A surface that mixes oily side chains with charged and polar ones sets a binder a double problem: it has to cover the hydrophobic groups without stranding the polar ones away from water and hydrogen-bond partners. The site considered here, on the CRISPR-associated endoribonuclease Cas2 from the Terrabacteria group, is such a surface, and the binder is a helical minibinder of 85 residues.

Target sequence: MSYRYMRLMIFYDLPFDSKENVRHYNKFRNNLFKEGFHMIQYSIYCKLCYNKESVDFVIKRINKFLPKMGNVRFLTVTEKQYQNIQIVVGKKSDKELLINDRRLIEL

Starting design: SLSQEIFEEVREVREEARRNPKGAMPVARAAALLLYVLFIYAAQKADDGPVDTDQSIEELEAELERRLVRLRRMLAAVRRRRAAQ

Predicted complex (target, then binder):
């Protein structure tokens, strides 16, 4: 049985208009990094998961530290769907090129 | 392309938000939502499995265009307000 790899993407929008809101943003981001997520572009985090069941377990863990303010959206796509995303400004980072199963892009 | 325009505009919003965090917050939120729609659109174009949307590719493309126009207007307004300070 081959794995059908999935990408769990998180789109996170939090207010940055106070020191407290910035601290809450940083706390959530740090928790995502502990869960193996990478920031790939502005407000977008991604984790490569082995299959849909793995995604579901990851979502259950994230629900334990969701922020109380702002907007958090999940999108689960196949690896093929993820690779269909075109890079439109600048170049793919060395991190993205290394990683179809690894990691992290910053804008 | 539309994707290229969107990513470029989002990059400009990020730069404005760095300079003017409070004034650019609504624009940064609009940019995050635009990126979310863009990723749904790209995933649906791949046609390789379920996508969390009931909108057609054509409807998503139209929504992307509308949101990009709005984002450009919002960013221009924020820049004008900052320049007048």
């Amino acid at each position: 049985m081959s794995y059908r790899y999935m990408r769990l993407m998180i789109f996170y929008d939090l207010p940055f208009d106070s020191k407290e809101n910035v601290r809450h943003y940083n706390k959530f981001r740090n928790n995502l990094f502990k869960e193996g997520f990478h920031m790939i572009q502005y407000s977008i985090y991604c984790k490569l998961c082995y299959n849909k069941e793995s995604v579901d377990f990851v979502i259950k863990r994230i629900n334990k530290f969701l922020p109380k303010m702002g907007n958090v959206r999940f999108l689960t796509v196949t690896e093929k769907q993820y690779q269909n995303i075109q890079i439109v400004v600048g170049k793919k980072s060395d991190k993205e090129l290394l990683i179809n199963d690894r990691r992290l892009i910053e804008l | 392309s539309l994707s290229q325009e969107i990513f470029e505009e989002v990059r400009e919003v990020r730069e404005e938000a760095r300079r003017n965090p409070k004034g650019a917050m609504p624009v940064a939120r609009a940019a995050a939502l635009l990126l979310y729609v863009l990723f749904i659109y790209a995933a649906q174009k791949a046609d390789d499995g379920p996508v969390d949307t009931d909108q057609s590719i054509e409807e998503l493309e139209a929504e992307l265009e509308r949101r990009l126009v709005r984002l450009r207007r919002m960013l221009a307004a924020v820049r004008r307000r900052r320049a007048a300070q």

Every structure and outcome here is computed, with each verdict resting on a predicted interface and none on a laboratory measurement.

Q: How does Ala42Ile, in the binder's second helix, compare with the starting design?

A: It ranks far worse. Ala42 rests against the target's Ile85 and makes a backbone hydrogen bond to Asn84. The variant cannot be placed reliably on the target, so its contacts are unknown. A bulkier, branched side chain may be hard to accommodate in this particular sequence. The starting design remains the running best.

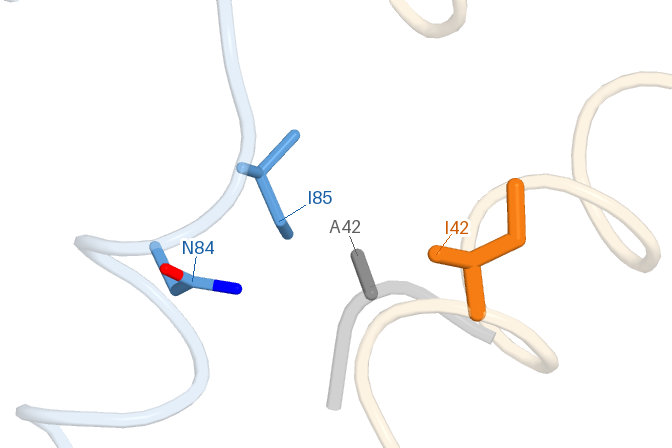
Ala42Ile laid onto the earlier design's pose, with the old side chain in gray, the new one in orange and the target's Asn84 and Ile85 in blue. These views use one predicted model apiece and draw its polar contacts as dashes; the discussion ignores those that don't recur across predictions.

Q: What does Tyr36Thr do in the same helix?

A: It is predicted to be very harmful and is dropped. Tyr36 lies against the target's Phe11 and Arg73, partners that both suit an aromatic ring. With threonine, no dependable complex emerges, probably because so short a side chain cannot cover the same surface.

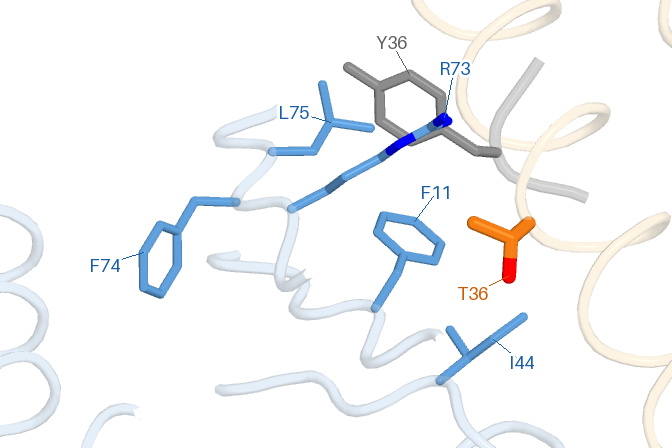
Tyr36Thr with the target's Phe11, Ile44, Arg73, Phe74 and Leu75.

Q: How does Arg11Met, in the first helix, fare?

A: It comes out far behind in the prediction and is not kept. The mutation removes a positive charge and leaves the binder's placement uncertain. Yet Arg11 has no consistent contact with the target in the starting design, so the contacts do not explain the loss.

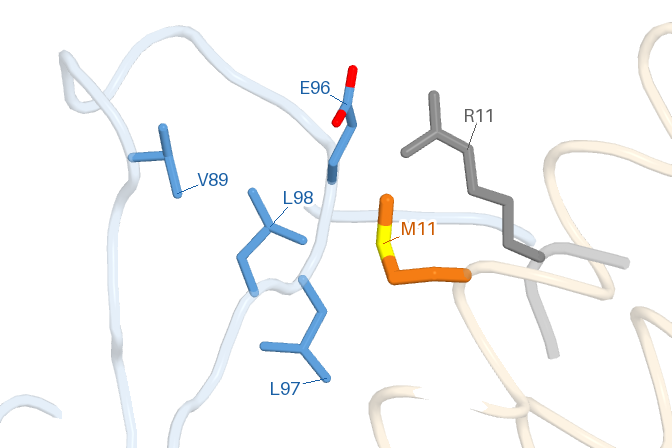
Arg11Met with the target's Val89, Glu96, Leu97 and Leu98.

Q: What follows from Asp48Tyr, in the loop after the second helix?

A: The variant is a far poorer predicted binder, so Asp48 stays. The aspartate forms a salt bridge and a backbone hydrogen bond with the target's Arg4, hydrogen-bonds to Thr78, and nestles against Thr78, Lys80 and Gln81. Tyrosine gives no trustworthy arrangement. A large neutral ring is presumably a poor substitute for a compact acid beside these basic residues.

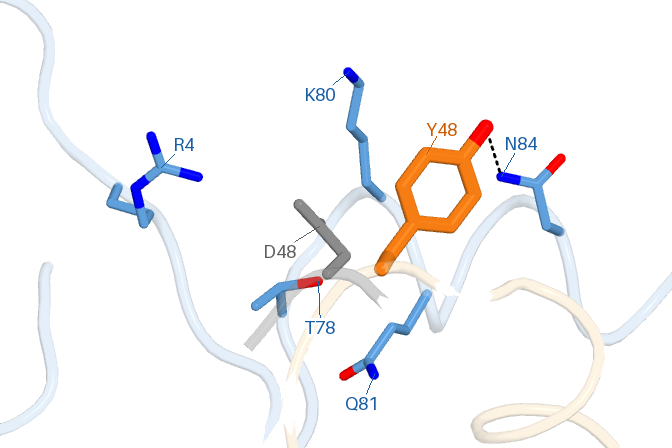
Asp48Tyr among the target's Arg4, Thr78, Lys80, Gln81 and Asn84.

Q: And Pro50Ser, further along that loop?

A: It underperforms badly in silico and is set aside. Pro50 only grazes the target's Thr76 and Gln81, and the serine variant has no settled position. Such light contact explains little, though proline's ring may restrain the loop in a useful shape.

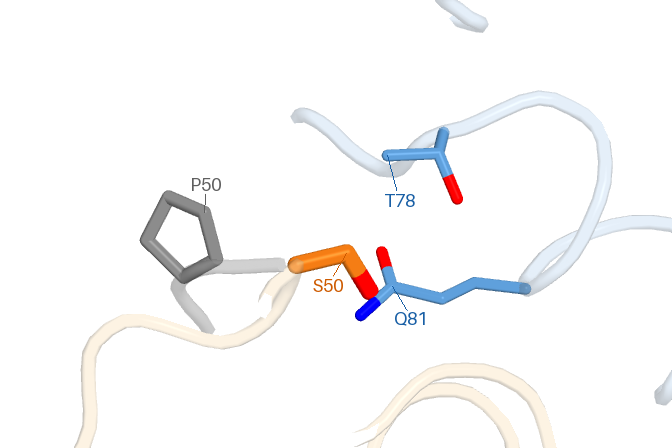
Pro50Ser laid onto the earlier design's pose, near the target's Thr78 and Gln81.

Q: Where does Met25Gln, early in the second helix, rank?

A: It ranks far better and becomes the running best. Met25 touches the target's Pro15 and Phe16, whereas Gln25 keeps only Phe16. Elsewhere, the binder's Ala17 and Ala28 now meet Phe16, and its Phe39 reaches the target's Val89. A polar side chain of similar length may let the helices settle more closely around this target loop.

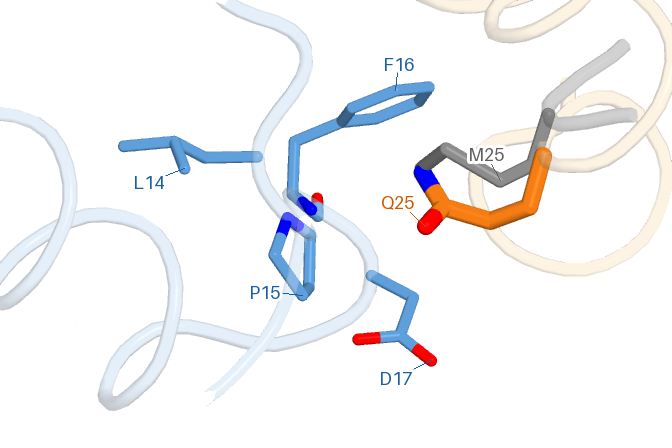
Met25Gln beside the target's Leu14, Pro15, Phe16 and Asp17.

Q: With Gln25 in place, what is the effect of the loop mutation Asp47Gly?

A: It is predicted to be very harmful here, and the running best is unchanged. Asp47 has no lasting partner on the target, and the glycine variant cannot be positioned with confidence. The mutation removes a charge and loosens the backbone, but no contact accounts for the result.

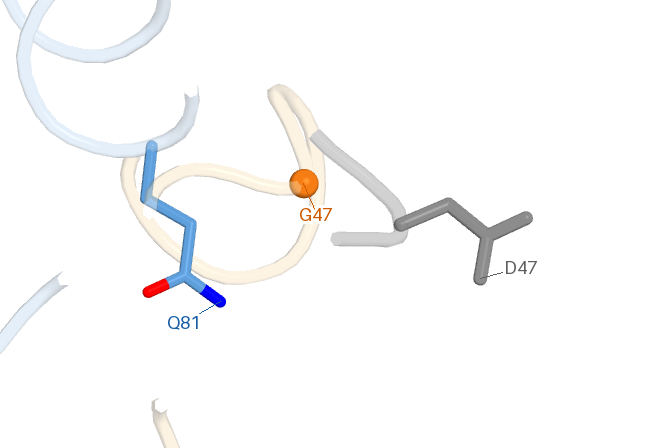
Asp47Gly laid onto the earlier design's pose, with the target's Gln81.

Q: How does Gln4Met/Leu33Val, spanning the first and second helices, compare?

A: It ranks about the same, and neither mutation is carried forward. Met4 brushes the target's Lys92, where Gln4 has no regular contact. Leu33 leans on the target's Arg73, which the shorter Val33 hardly reaches, and the binder's Arg29 stops packing against the target's Asp13. These changes either matter little or offset each other.

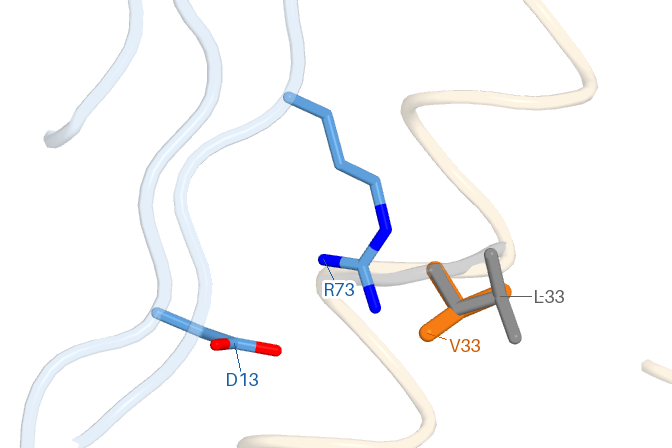
Leu33Val with the target's Asp13 and Arg73.

Q: What does Ala32Ser do in the middle of the second helix?

A: It is predicted to be harmless, but brings no gain and is not retained. Alanine and serine both sit against the target's Asp13. There seems to be room for the hydroxyl, although it picks up no new interaction.

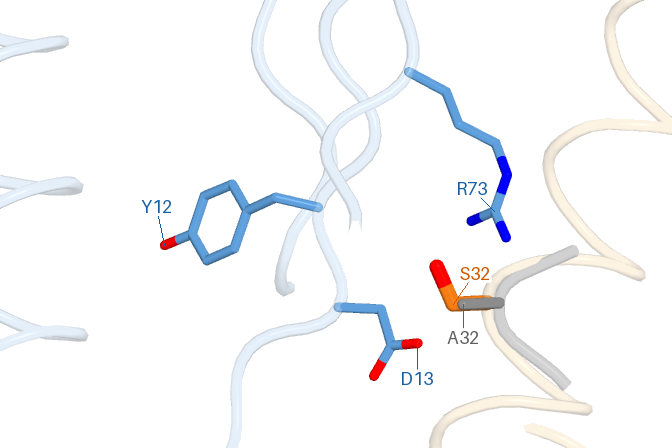
Ala32Ser with the target's Tyr12, Asp13 and Arg73.

Q: What about Ala46Ser, at the end of that helix?

A: It comes out roughly level in the prediction, and Ala46 stays. Either residue lies against the target's Gln81 and Asn84, polar neighbours that plausibly tolerate a small hydroxyl. Packing between the binder's Arg29 and the target's Asp13 again disappears without evident cost.

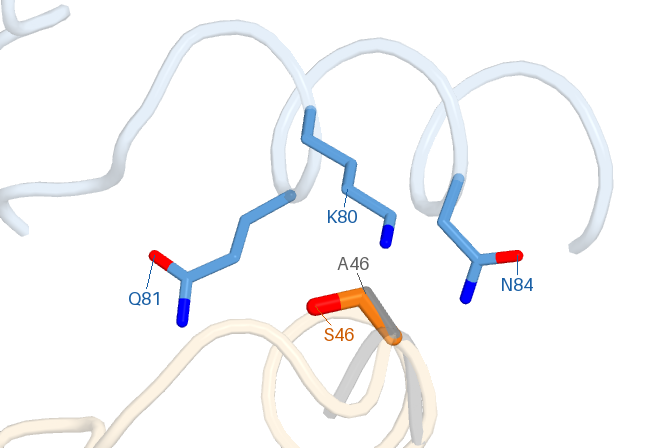
Ala46Ser beside the target's Lys80, Gln81 and Asn84.

Q: How does Ala32His/Ala42Ile, with both mutations in the second helix, fare?

A: It outperforms the running best in silico, and both mutations are carried forward. Where Ala32 meets only the target's Asp13, His32 also touches Tyr12 and Ser43 and hydrogen-bonds to the Tyr12 backbone. Ile42 keeps alanine's contacts with the target's Ile85 and Val88, but trades the backbone hydrogen bond to Asn84 for packing. The binder's Phe7 also gains contact with the target's Lys92.

Neither mutation can be credited alone. Ala42Ile ranks far worse by itself in the starting design, so its effect appears to depend on the surrounding sequence.

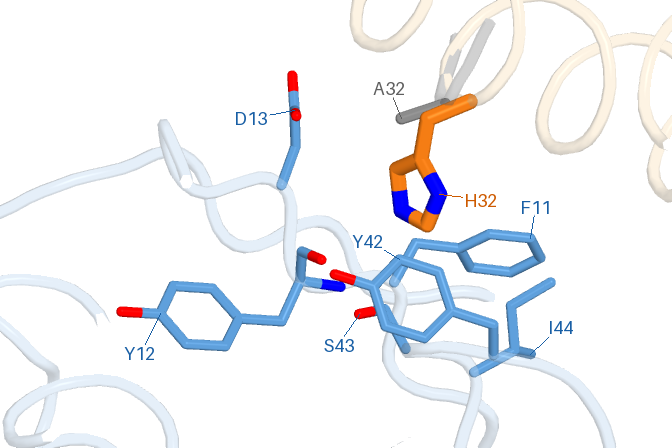
Ala32His among the target's Phe11, Tyr12, Asp13, Tyr42, Ser43 and Ile44.

Q: What happens when this running best takes Asp48Gly in the loop?

A: It ranks worse, and the mutation is dropped. Gly48 merely skims the target's Thr78, Lys80 and Gln81, without aspartate's salt bridge to Arg4 or its hydrogen bonds to Arg4 and Thr78. Further away, the binder's Phe7, Arg11 and Ala28 lose their respective contacts with the target's Lys92, Glu96 and Phe16. The missing carboxylate is the likeliest cause of the decline.

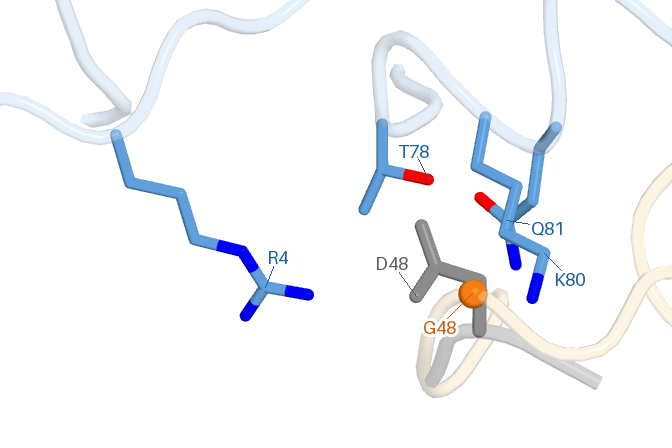
Asp48Gly with the target's Arg4, Thr78, Lys80 and Gln81.

Q: Where does His32Ile, in the second helix, rank?

A: It comes out far behind in the prediction, so His32 stays. Histidine fits against the target's Tyr12, Asp13 and Ser43, while the isoleucine variant has no reliable placement. Losing the hydrogen bond to the Tyr12 backbone is probably only part of the reason, since alanine and serine manage without it. Branched, nonpolar bulk may also fit this polar spot badly.

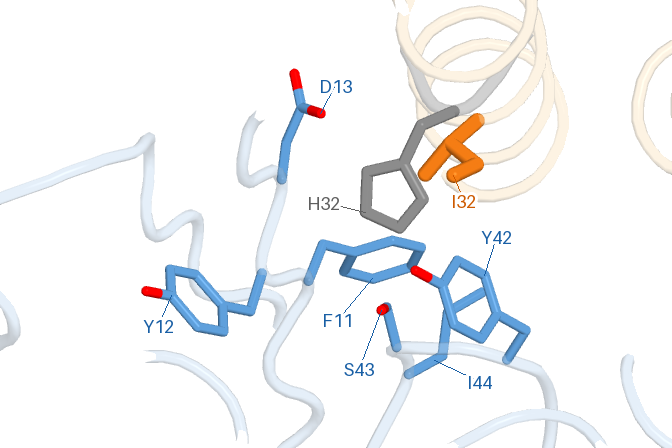
His32Ile laid onto the earlier design's pose, with target residues including Tyr12, Asp13, Ser43 and Ile44.

Q: What does Asp47Gly do in a binder that now carries His32 and Ile42?

A: This variant is a far better predicted binder and becomes the running best. Neither Asp47 nor Gly47 holds a contact with the target. The binder's His32 gains the target's Ile44, while its Phe7 and Ala28 part from Lys92 and Phe16, and its Arg11 loses a salt bridge to Glu96.

These shifts do not readily explain so large a gain. The same mutation ranks far worse before His32 and Ile42 are present, so glycine's flexibility may help only when the neighbouring helix is seated in a particular way.

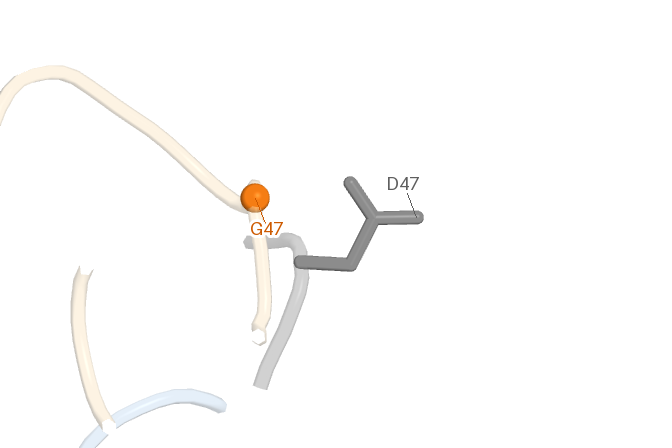
Asp47Gly, with no target residue near enough to be drawn.

Q: How does Arg29Ile/Ala43Ser, along the second helix, compare?

A: It underperforms by a wide margin in silico and is discarded. Arg29 forms a salt bridge with the target's Asp13 and lies against Asp13 and Pro15. Ala43 tucks against the target's Gln81 and makes a backbone hydrogen bond to it. The modelled complex of the variant is too uncertain to read. Lost charge pairing, crowding at position 43, or both could be responsible.

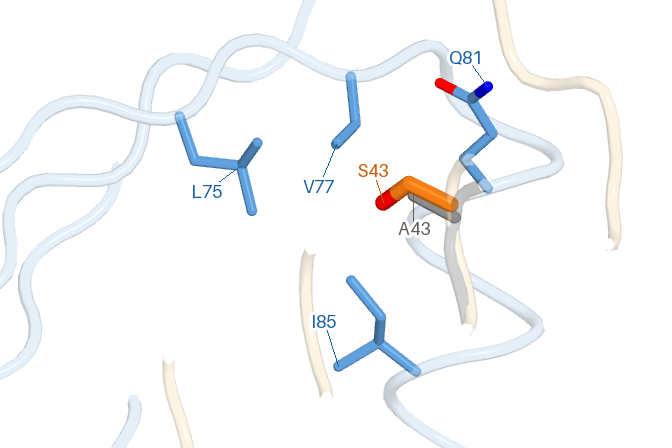
Ala43Ser laid onto the earlier design's pose, with the target's Leu75, Val77, Gln81 and Ile85.

Q: What is the effect of Ala43Gln alone?

A: It is predicted to be very harmful, and Ala43 is retained. Alanine lets the helix approach the target's Gln81 closely enough for a backbone hydrogen bond, whereas glutamine yields no convincing placement. This suggests there is little room for a longer side chain.

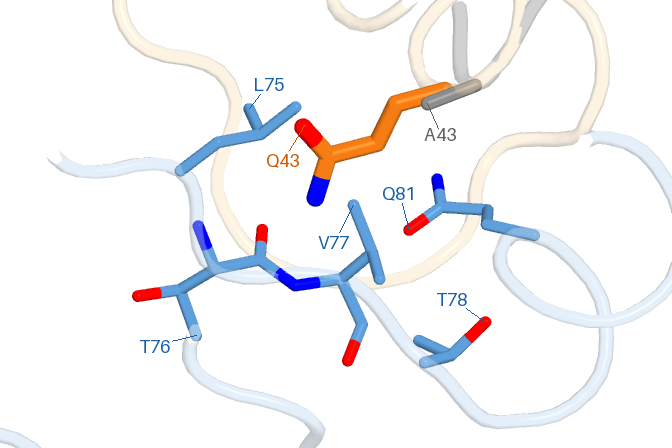
Ala43Gln laid onto the earlier design's pose, with the target's Leu75, Thr76, Val77, Thr78 and Gln81.

Q: How does Leu35Ala, in the middle of the second helix, fare?

A: It ranks far worse and is not adopted. Leu35 presses against the target's Ile44, a well-matched pair of aliphatic side chains. With alanine the binder finds no clear position, perhaps because a methyl group leaves a gap in the hydrophobic packing.

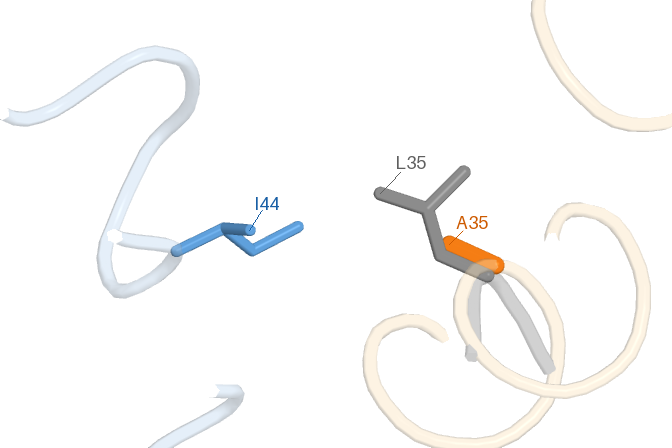
Leu35Ala laid onto the earlier design's pose, beside the target's Ile44.

Q: What follows from Asp48Ile in the loop?

A: The result is a far poorer predicted binder, and the running best stands. Asp48 still bonds to the target's Arg4 and Thr78 and rests against Lys80, but the variant's contacts cannot be assigned. Isoleucine, like tyrosine and glycine, lacks the carboxylate. Added bulk may explain why it and tyrosine cost more than glycine, although each is tested in a different background.

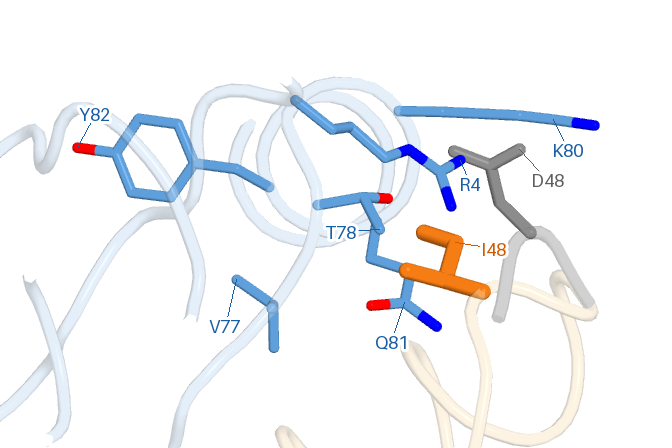
Asp48Ile laid onto the earlier design's pose, with target residues including Arg4, Thr78, Lys80 and Gln81.

The best design overall carries Met25Gln/Ala32His/Ala42Ile/Asp47Gly. It ranks far better than the start, and its interface is predicted with confidence.

Final design: SLSQEIFEEVREVREEARRNPKGAQPVARAAHLLLYVLFIYIAQKAGDGPVDTDQSIEELEAELERRLVRLRRMLAAVRRRRAAQ

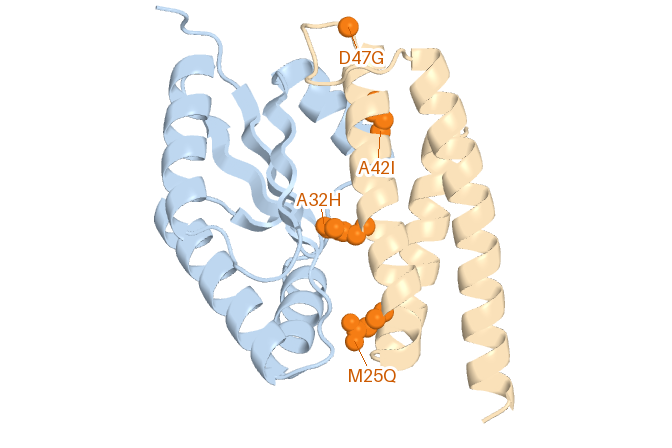
The whole final complex, with the target in pale blue, the binder in pale orange and the side chains that differ from the start as orange spheres.

Against this target, the predictions favor a helix with a hydrophobic middle and polar groups toward either end. In the middle, the binder's Leu35 covers the target's Ile44, Tyr36 lies against Phe11 and Arg73, and Phe39 spans Met9, Phe11, Ile44, Ile85 and Val89. The binder's Ile40 and Ile42 extend that packing to the target's Leu75 and Val88, though no trial varies positions 39 or 40.

At one end, the predictions favor glutamine at binder position 25, beside the target's Phe16, and the best design has His32 bonded to the target's Tyr12 backbone and Arg29 paired with its Asp13. At the other end, they favor a small alanine at 43 against the target's Gln81, aspartate at 48 for its Arg4 and Thr78, and proline at 50.

The changes predicted to hurt are shrinking the binder's Leu35 or Tyr36, placing isoleucine at 32 or glutamine at 43, replacing Asp48, Pro50Ser and, for unclear reasons, Arg11Met. Ile42 and Gly47 belong to the best design, yet each ranks far worse in another background, so the predictions support them only in company with the other retained mutations.